Varying an antibody Fv against a HicB family antitoxin

The target is a HicB family antitoxin from a type II toxin-antitoxin system of Actinomycetota: MTSSKTYTAIYDYDTDDHAWNVRIKGVTGCQTYGRSLRQAQSRIREALALWLDVAPVDLSIRDQFPASLASVADDVARARTAAERAGAKAQQQMIEAVRALADLGLSRRDAAELLGLSHQRVHQLLEAS

The starting Fv has these variable domains: VH: QVQLVQSGAEVKKPGASVKVSCKASGYTLTEDDIHWVRQAPGQGLEWMGYILFDTGKTKYAQNFQDRVTMTRDTSISTAYMELSRLRSDDTAVYYCARIDDVKWEIKEKYWGQGTTVTVSS VL: DIVMSQSPSSLSASVGDRVTITCKSSQSLLYSGKLKVNLAWYQQKPGKSPKLLIYWVKYRLSGVPDRFSGSGSGTDFTLTISSLQPEDFATYYCQQHNIVSTFGQGTKLEIK

Co-folded model of the target and the binder:
């Protein structure tokens, strides 16, 4: 065979058995399961290799997950980005606060106490200026 | 409406070959496997093999390995089964079949209408 | 090749009866985590193409009545019709499919 085809592996999670079911679209009977997603991915690759009489490493497989799970992954990615942005904003506000307190003449020790920071942390924020 | 339409009945002499076609109507065969099953008069179902439509890879039942050839033409969504060196006990109805799925579940299995092949002197 | 043996070969029953058809494989259909068991049940009426009823041992195809159920594991599989209806008189086949496939010899269900 000279064709390099990408096969679609269709996944379904069985909440009763706590296992992933997986099969190959268009290859009837080529199906397996795994207790983890990684195990199911490895096993379906091995199964398809047997069906096609080829080496597993030579296969190109695209995974298709239930749409509801794809949505959850997207939600987590958005939450992580929002947390990173909030952290960056908080750091910037703290830098501005430490600088403002220094401009008012407060010692680094007093600025640390007022802001609930360590003295070392106040020093770091001033150097980041 | 999705259908598998097979070629018409054939009468052959022992030693000849027969080639049965199976065309998808209302659907373009892509990521499909097409299975061939036959049934002799008054007998049960006998699986002959399959072809993976997009790659052309085949697998045959042992009893047919040296006499059957399955092929396809992707441009017309048609699969073929050729059986050579015919014997009288090859007299049967020959079916093609495929599954239809949308997601994880099998939604339906489609069968062709069957092609009667009669082998007689 | 895996041989699928059905029992009984024929069966007479009345409308309303509970009917059980069994199918035994010559070797276990379980693989150590490599393949899910692909055992199917078909109904066939004279002059018609076979009709899939049950796939993967126990899953009913959409539109198949609830009275049909499948079960089993390993080498022993069962099709049960809980309350036989007039339209259920037919021949029933099991099929295993793991790379290559084999059918059982069939069970003819007749009206008593």
């Amino acid at each position: 065979m000279t064709s390099s085809k990408t096969y679609t592996a269709i996944y379904d999670y069985d909440t009763d058995d706590h296992a992933w079911n997986v099969r190959i679209k268009g290859v009837t009977g080529c199906q397996t399961y795994g207790r983890s997603l990684r195990q199911a991915q490895s096993r379906i690759r091995e199964a398809l290799a047997l069906w096609l009489d080829v080496a597993p490493v030579d296969l190109s497989i695209r995974d298709q997950f239930p749409a509801s799970l794809a949505s959850v992954a997207d939600d987590v990615a958005r939450a992580r980005t929002a947390a990173e942005r909030a952290g960056a904003k908080a750091q910037q506000q703290m830098i501005e606060a430490v600088r403002a307190l220094a401009d008012l003449g407060l010692s680094r020790r007093d600025a640390a106490e007022l802001l609930g920071l360590s003295h070392q942390r106040v020093h770091q924020l001033l150097e980041a200026s | 409406q999705v259908q598998l339409v097979q070629s018409g009945a054939e009468v052959k002499k022992p030693g000849a070959s027969v080639k049965v076609s199976c065309k998808a109507s209302g659907y373009t065969l892509t990521e499909d496997d097409i299975h061939w099953v036959r049934q002799a008069p008054g007998q049960g179902l006998e699986w002959m093999g399959y072809i993976l439509f997009d790659t052309g890879k085949t697998k045959y039942a042992q009893n047919f390995q040296d006499r059957v050839t399955m092929t396809r033409d992707t441009s017309i969504s048609t699969a073929y089964m050729e059986l050579s060196r015919l014997r009288s006990d090859d007299t049967a109805v020959y079916y093609c079949a495929r599954i239809d799925d949308v997601k994880w579940e099998i939604k339906e299995k489609y069968w062709g209408q069957g092609t009667t092949v009669t082998v007689s002197s | 090749d895996i041989v699928m043996s059905q029992s009984p070969s024929s069966l007479s029953a009345s409308v309303g009866d509970r009917v059980t058809i069994t199918c035994k494989s010559s070797q276990s259909l379980l693989y150590s985590g490599k393949l899910k068991v692909n055992l199917a049940w078909y109904q066939q009426k004279p002059g018609k193409s076979p009709k899939l009823l049950i796939y993967w041992v126990k899953y009913r195809l959409s539109g198949v009545p609830d009275r049909f159920s499948g079960s089993g594991s390993g080498t022993d599989f069962t099709l049960t019709i809980s309350s036989l209806q007039p339209e259920d008189f037919a021949t029933y086949y099991c099929q295993q499919h793991n790379i290559v496939s084999t059918f059982g010899q069939g069970t003819k269900l007749e009206i008593k």

The target site includes a loop from Lys25 to Cys30, strand residues such as Arg23, Gln31 and Tyr33, and a helical surface bearing Arg43, Leu50 and Trp51. Binder residues are marked VH or VL and numbered sequentially along each chain. All structures and binding effects here are predicted from modelled interfaces rather than measured. Each trial mutates the current lead, initially the starting Fv.

Trial 1 changes VH aspartate 33 to asparagine, and the predicted hold on the target is looser. The mutation removes a negative charge from CDR-H1 while preserving shape. Neither Fv can be placed reliably on the target, so contacts cannot explain the loss. VH Asp33 stays.

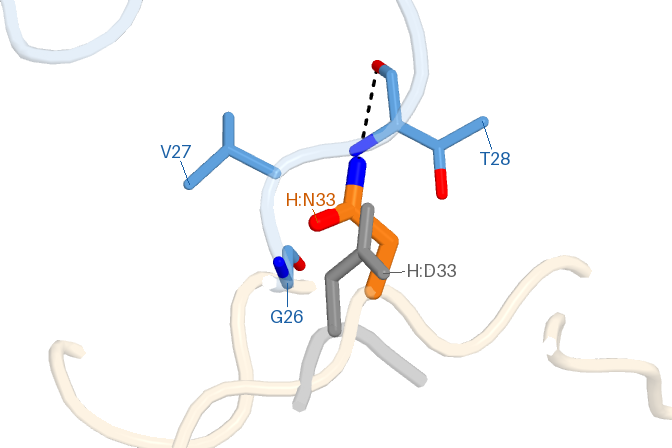
VH aspartate 33 (gray) to asparagine (orange), with target Gly26, Val27 and Thr28 in blue. In every panel, a dashed line is a polar contact in that particular model; the discussion ignores those that don't recur across predictions.

In trial 2, VH tyrosine 50 to tryptophan likely favors complex formation. The previously uncertain complex now has a defined arrangement, with this CDR-H2 residue against target Trp51. The larger indole ring probably covers that aromatic side chain more fully. This variant becomes the current lead.

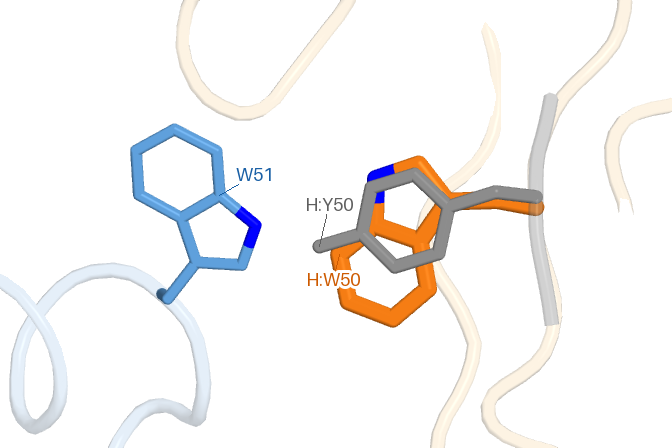
VH tyrosine 50 to tryptophan, with target Trp51.

Trial 3, VH tryptophan 104 to isoleucine, gives a much worse predicted binder than the current lead. The CDR-H3 tryptophan lies across target Asp12, Asn21, Val22 and Arg23, and without it the model finds no dependable binding mode. A small, branched side chain presumably cannot span these strands, and the tryptophan stays.

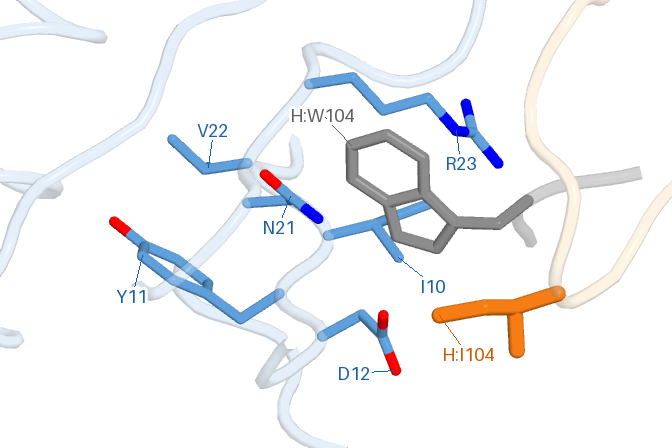
VH tryptophan 104 to isoleucine, with target Ile10 to Asp12 and Asn21 to Arg23.

Trial 4 changes VH leucine 52 to valine, and the predicted hold is far looser. Leucine rests against target Val27, whereas the variant has no clear placement. Valine is also hydrophobic but is shorter and may fail to reach the loop. The leucine is kept.

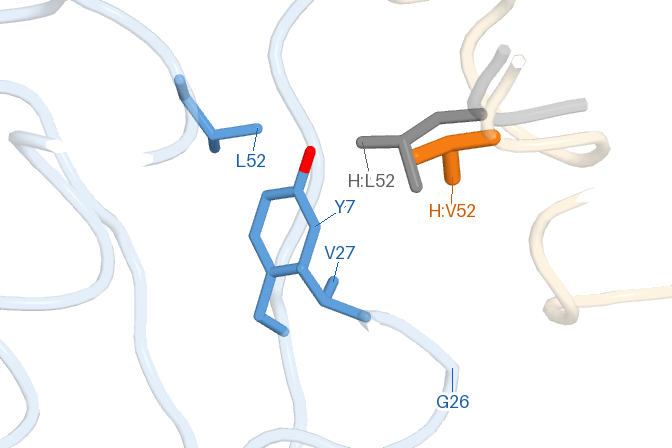
VH leucine 52 to valine, with target Tyr7, Gly26, Val27 and Leu52.

In trial 5, VH lysine 59 to arginine with VL tyrosine 31 to leucine likely leaves complex formation about unchanged. VH position 59 trades a salt bridge to target Asp53 for hydrogen bonds to the backbone of target Leu50 and Trp51. VL position 31 loses its slight contact with target Gln31 and Ala47. Elsewhere, VH Lys57 loses its bridge to target Asp53, and VH Trp104 reaches target Ile10. Gains and losses may cancel, and neither mutation is retained.

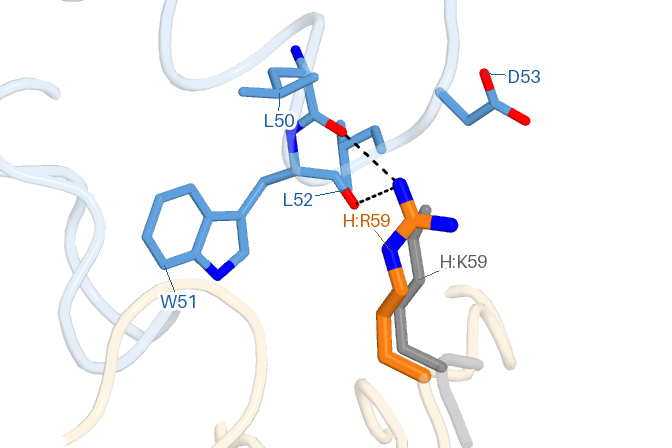
VH lysine 59 to arginine, with target Leu50 to Asp53.

Trial 6 combines VH lysine 59 to threonine with VL leucine 35 to tyrosine, giving a worse predicted binder. In the current lead, the lysine pairs with target Asp53 and the leucine lies against target Tyr33. The variant's orientation is uncertain, so lost charge and added bulk both remain possible causes. Both mutations are dropped.

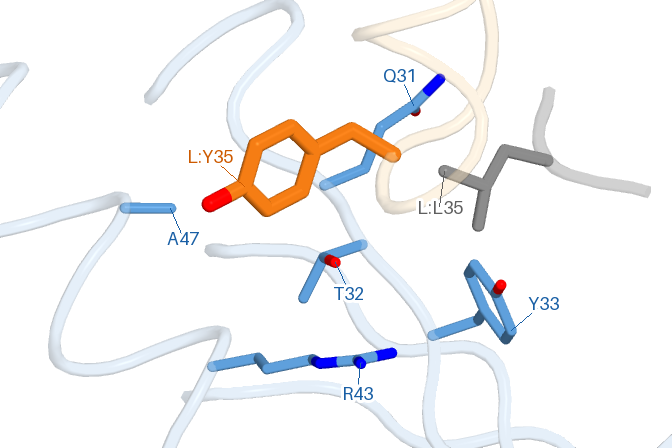
VL leucine 35 to tyrosine, overlaid on the earlier complex, with target Gln31 to Tyr33, Arg43 and Ala47.

Trial 7 changes VL leucine 35 to isoleucine and VL isoleucine 99 to methionine, and the computed hold loosens. The original leucine meets target Tyr33, and the original isoleucine meets target Leu50 and Trp51. The variant cannot be placed reliably. Both replacements are hydrophobic, which suggests that shape matters at one or both positions. The current lead stands.

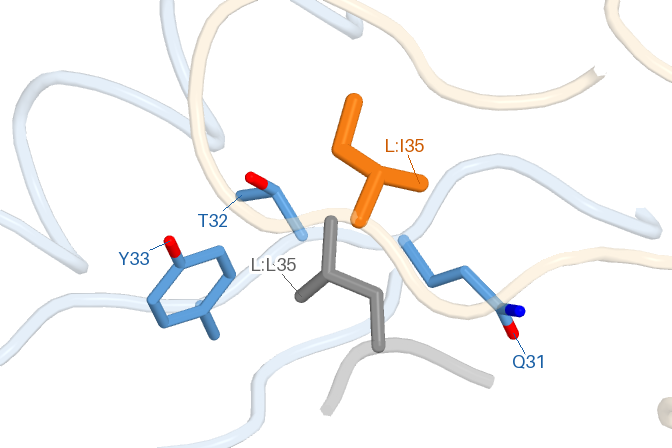
VL leucine 35 to isoleucine, overlaid on the earlier complex, with target Gln31 to Tyr33.

In trial 8, VL asparagine 38 to isoleucine with VL histidine 97 to alanine likely disfavors complex formation strongly. The asparagine only grazes target Thr28, Gly29 and Gln31, while the histidine sits against Thr28 and hydrogen-bonds to its backbone. No clear complex emerges for the variant, which is discarded. Losing a ring or polar groups beside the loop could be responsible.

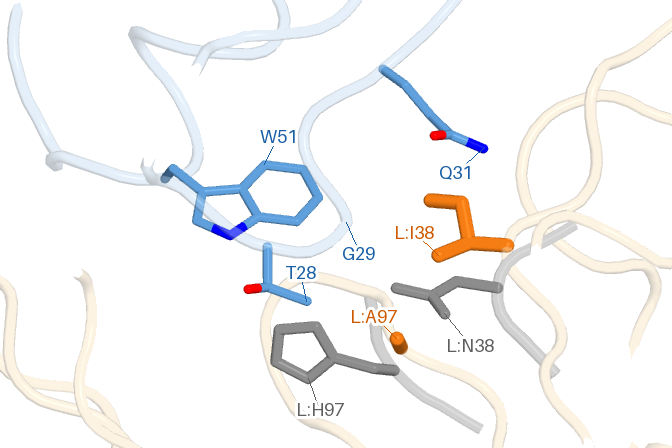
VL asparagine 38 to isoleucine and histidine 97 to alanine, with target Thr28, Gly29, Gln31 and Trp51.

Trial 9, VL histidine 97 to phenylalanine, is predicted to bind about as well as the current lead. This CDR-L3 position gives up its hydrogen bond to the target Thr28 backbone but now covers both Thr28 and Gly29. VL Asn38 gains hydrogen bonds to target Gln31 and the Gly29 backbone, which may compensate. The current lead is unchanged.

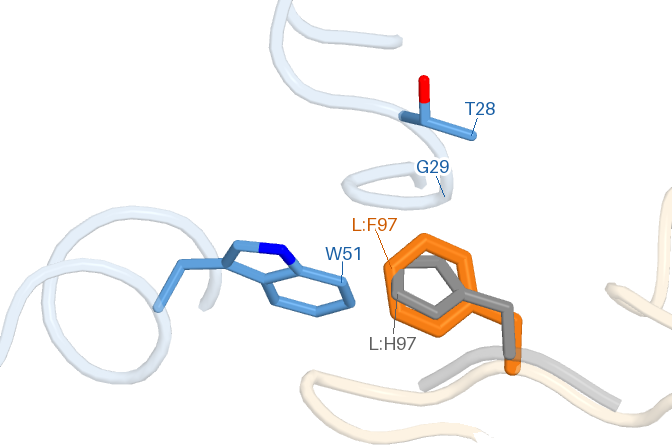
VL histidine 97 to phenylalanine, with target Thr28, Gly29 and Trp51.

Trial 10 changes VH histidine 35 to glutamine, and the predicted hold is looser. Histidine makes only marginal contact with target Thr28, and the variant's placement is unresolved, so the contacts explain little. The histidine stays.

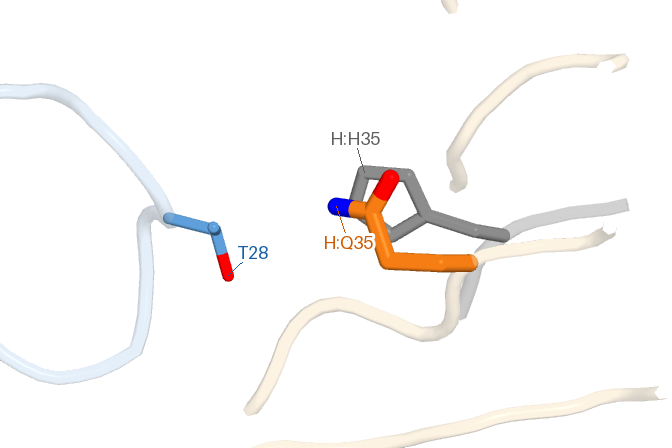
VH histidine 35 to glutamine, with target Thr28.

In trial 11, VH aspartate 101 to isoleucine with VL histidine 97 to phenylalanine likely favors complex formation strongly. VH position 101 exchanges a salt bridge with target Arg23 for packing against it, and VL Phe97 again covers target Thr28 and Gly29. VH Glu31, Lys59 and Trp104 gain contacts with target Lys5, Trp51 and Ile10, respectively, while VH Asp33 loses a backbone hydrogen bond to target Gly26.

Only VH Ile101 separates this variant from that of trial 9, so it accounts for the gain when VL Phe97 is present. Arginine has a long hydrocarbon stem, and covering it may be worth more than a charge pair that competes with water. Both mutations enter the current lead.

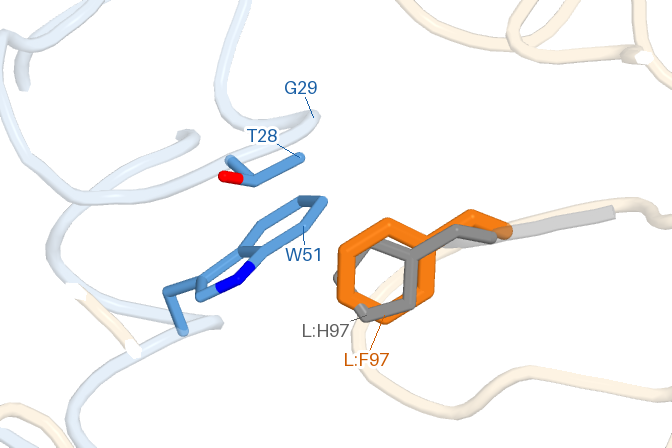
VL histidine 97 to phenylalanine in the double mutant, with target Thr28, Gly29 and Trp51.

Trial 12, VL lysine 34 to tyrosine with VL leucine 35 to glycine, gives a better predicted binder. The lysine has no lasting partner, but tyrosine lies against target Tyr33 and Arg43 and hydrogen-bonds to the latter. Glycine gives up leucine's packing with target Tyr33 and may make room for its new neighbor, though their effects are not separated. VH Asp33 regains its bond to target Gly26 and VL Tyr31 bonds to the target Gln31 backbone, while VH Lys57 and Lys59 lose their salt bridges to target Asp53. Both mutations are carried forward.

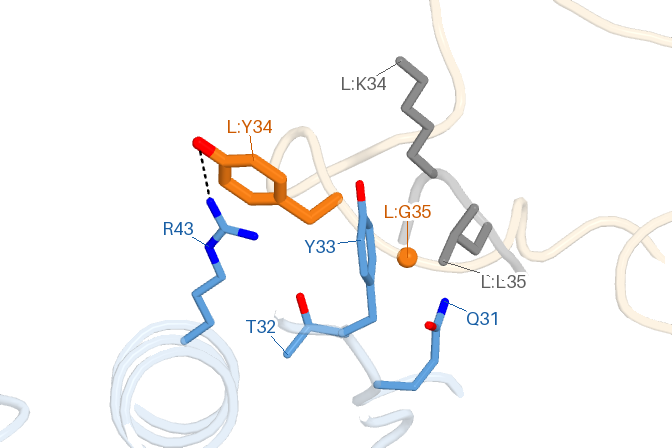
VL lysine 34 to tyrosine and leucine 35 to glycine, with the earlier Fv overlaid on the new complex near target Gln31 to Tyr33 and Arg43.

Trial 13 changes VH isoleucine 99 to tyrosine and VL tyrosine 34 to leucine, and the modelled hold loosens. VH position 99 still meets target Thr28, but VL Leu34 keeps neither target Tyr33 nor Arg43. The bonds to the target Gly26 and Gln31 backbones also disappear, although VL Trp56 gains a hydrogen bond to Gln31. Losing the VL tyrosine is a plausible cause, but the VH mutation may contribute. Neither is kept.

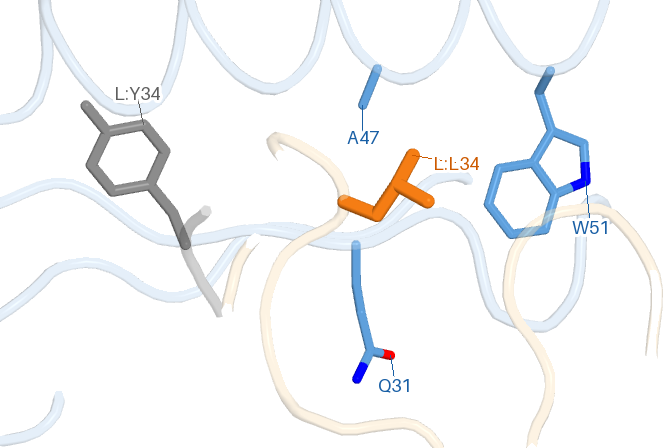
VL tyrosine 34 to leucine, with the earlier Fv overlaid on the new complex near target Gln31, Ala47 and Trp51.

In trial 14, VL asparagine 98 to phenylalanine with VL isoleucine 99 to methionine likely disfavors complex formation strongly. Phenylalanine presses against target Trp51, which asparagine only brushes, and methionine preserves contact with target Leu50 and Trp51. Despite further gains nearby, VH Glu31 loses its salt bridge to target Lys5, VH Ile99 leaves target Thr28, and VL Tyr31 loses its bond to target Gln31. The reshaped CDR-L3 may shift the whole Fv. The pair is dropped.

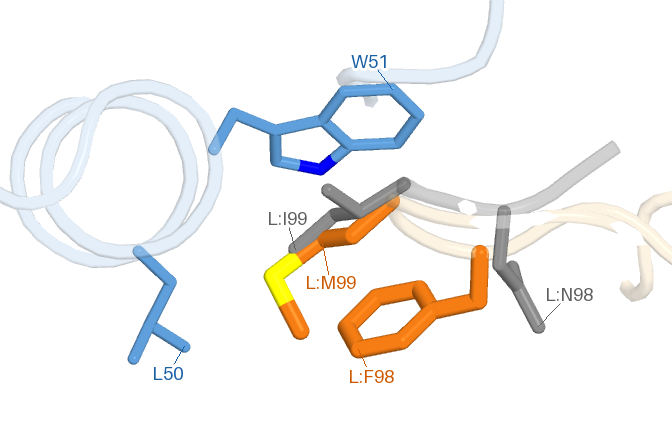
VL asparagine 98 to phenylalanine and isoleucine 99 to methionine, with target Leu50 and Trp51.

Trial 15, VL phenylalanine 97 back to histidine, gives a much worse predicted binder. The bond to the target Thr28 backbone returns, as does the bridge from VH Lys59 to target Asp53. However, the ring no longer covers target Gly29, and VL Asn38 loses its hydrogen bonds to target Gly29 and Gln31. Phenylalanine stays. Since the two rings rank about equally in trial 9, its value appears to depend on mutations adopted since then.

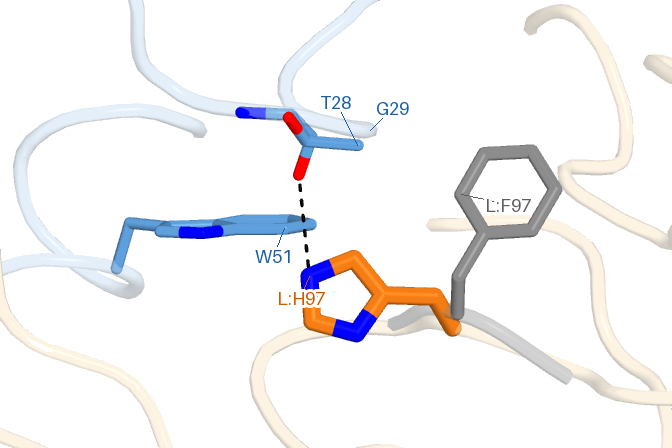
VL phenylalanine 97 to histidine, with target Thr28, Gly29 and Trp51.

The best design is that of trial 12, which carries VH Trp50 and Ile101 with VL Tyr34, Gly35 and Phe97. It is predicted to bind far better than the start, through a confidently modelled interface: VH: QVQLVQSGAEVKKPGASVKVSCKASGYTLTEDDIHWVRQAPGQGLEWMGWILFDTGKTKYAQNFQDRVTMTRDTSISTAYMELSRLRSDDTAVYYCARIDIVKWEIKEKYWGQGTTVTVSS VL: DIVMSQSPSSLSASVGDRVTITCKSSQSLLYSGYGKVNLAWYQQKPGKSPKLLIYWVKYRLSGVPDRFSGSGSGTDFTLTISSLQPEDFATYYCQQFNIVSTFGQGTKLEIK

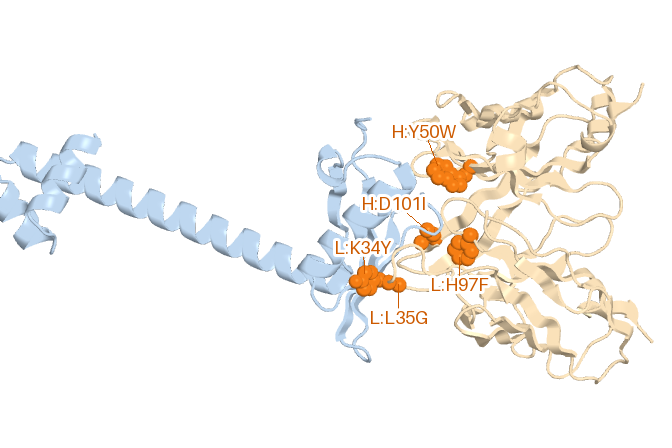
The final complex, with the target pale blue, the Fv pale orange and side chains that differ from the start as orange spheres.

Against this target, the predictions favor broad aromatic side chains at several points: VH Trp104 across the strands around target Arg23, VH Trp50 against target Trp51, and VL Tyr34, accompanied by VL Gly35, against target Tyr33 and Arg43. They also favor aliphatic packing, with VH Leu52 on target Val27 and VH Ile101 on target Arg23. In that setting, the loop at target Thr28 and Gly29 is better served by VL Phe97 than by histidine, with VH Asp33 and VL Asn38 supplying hydrogen bonds.

The predictions disfavor shrinking VH Trp104 or Leu52 and substituting amides for VH Asp33 or His35. They also argue for keeping VL Asn98 and Ile99 beside the target helix, although these are tested only in double mutants. Salt bridges to target Asp53 appear dispensable, and an added contact is best judged by what happens across the rest of the interface.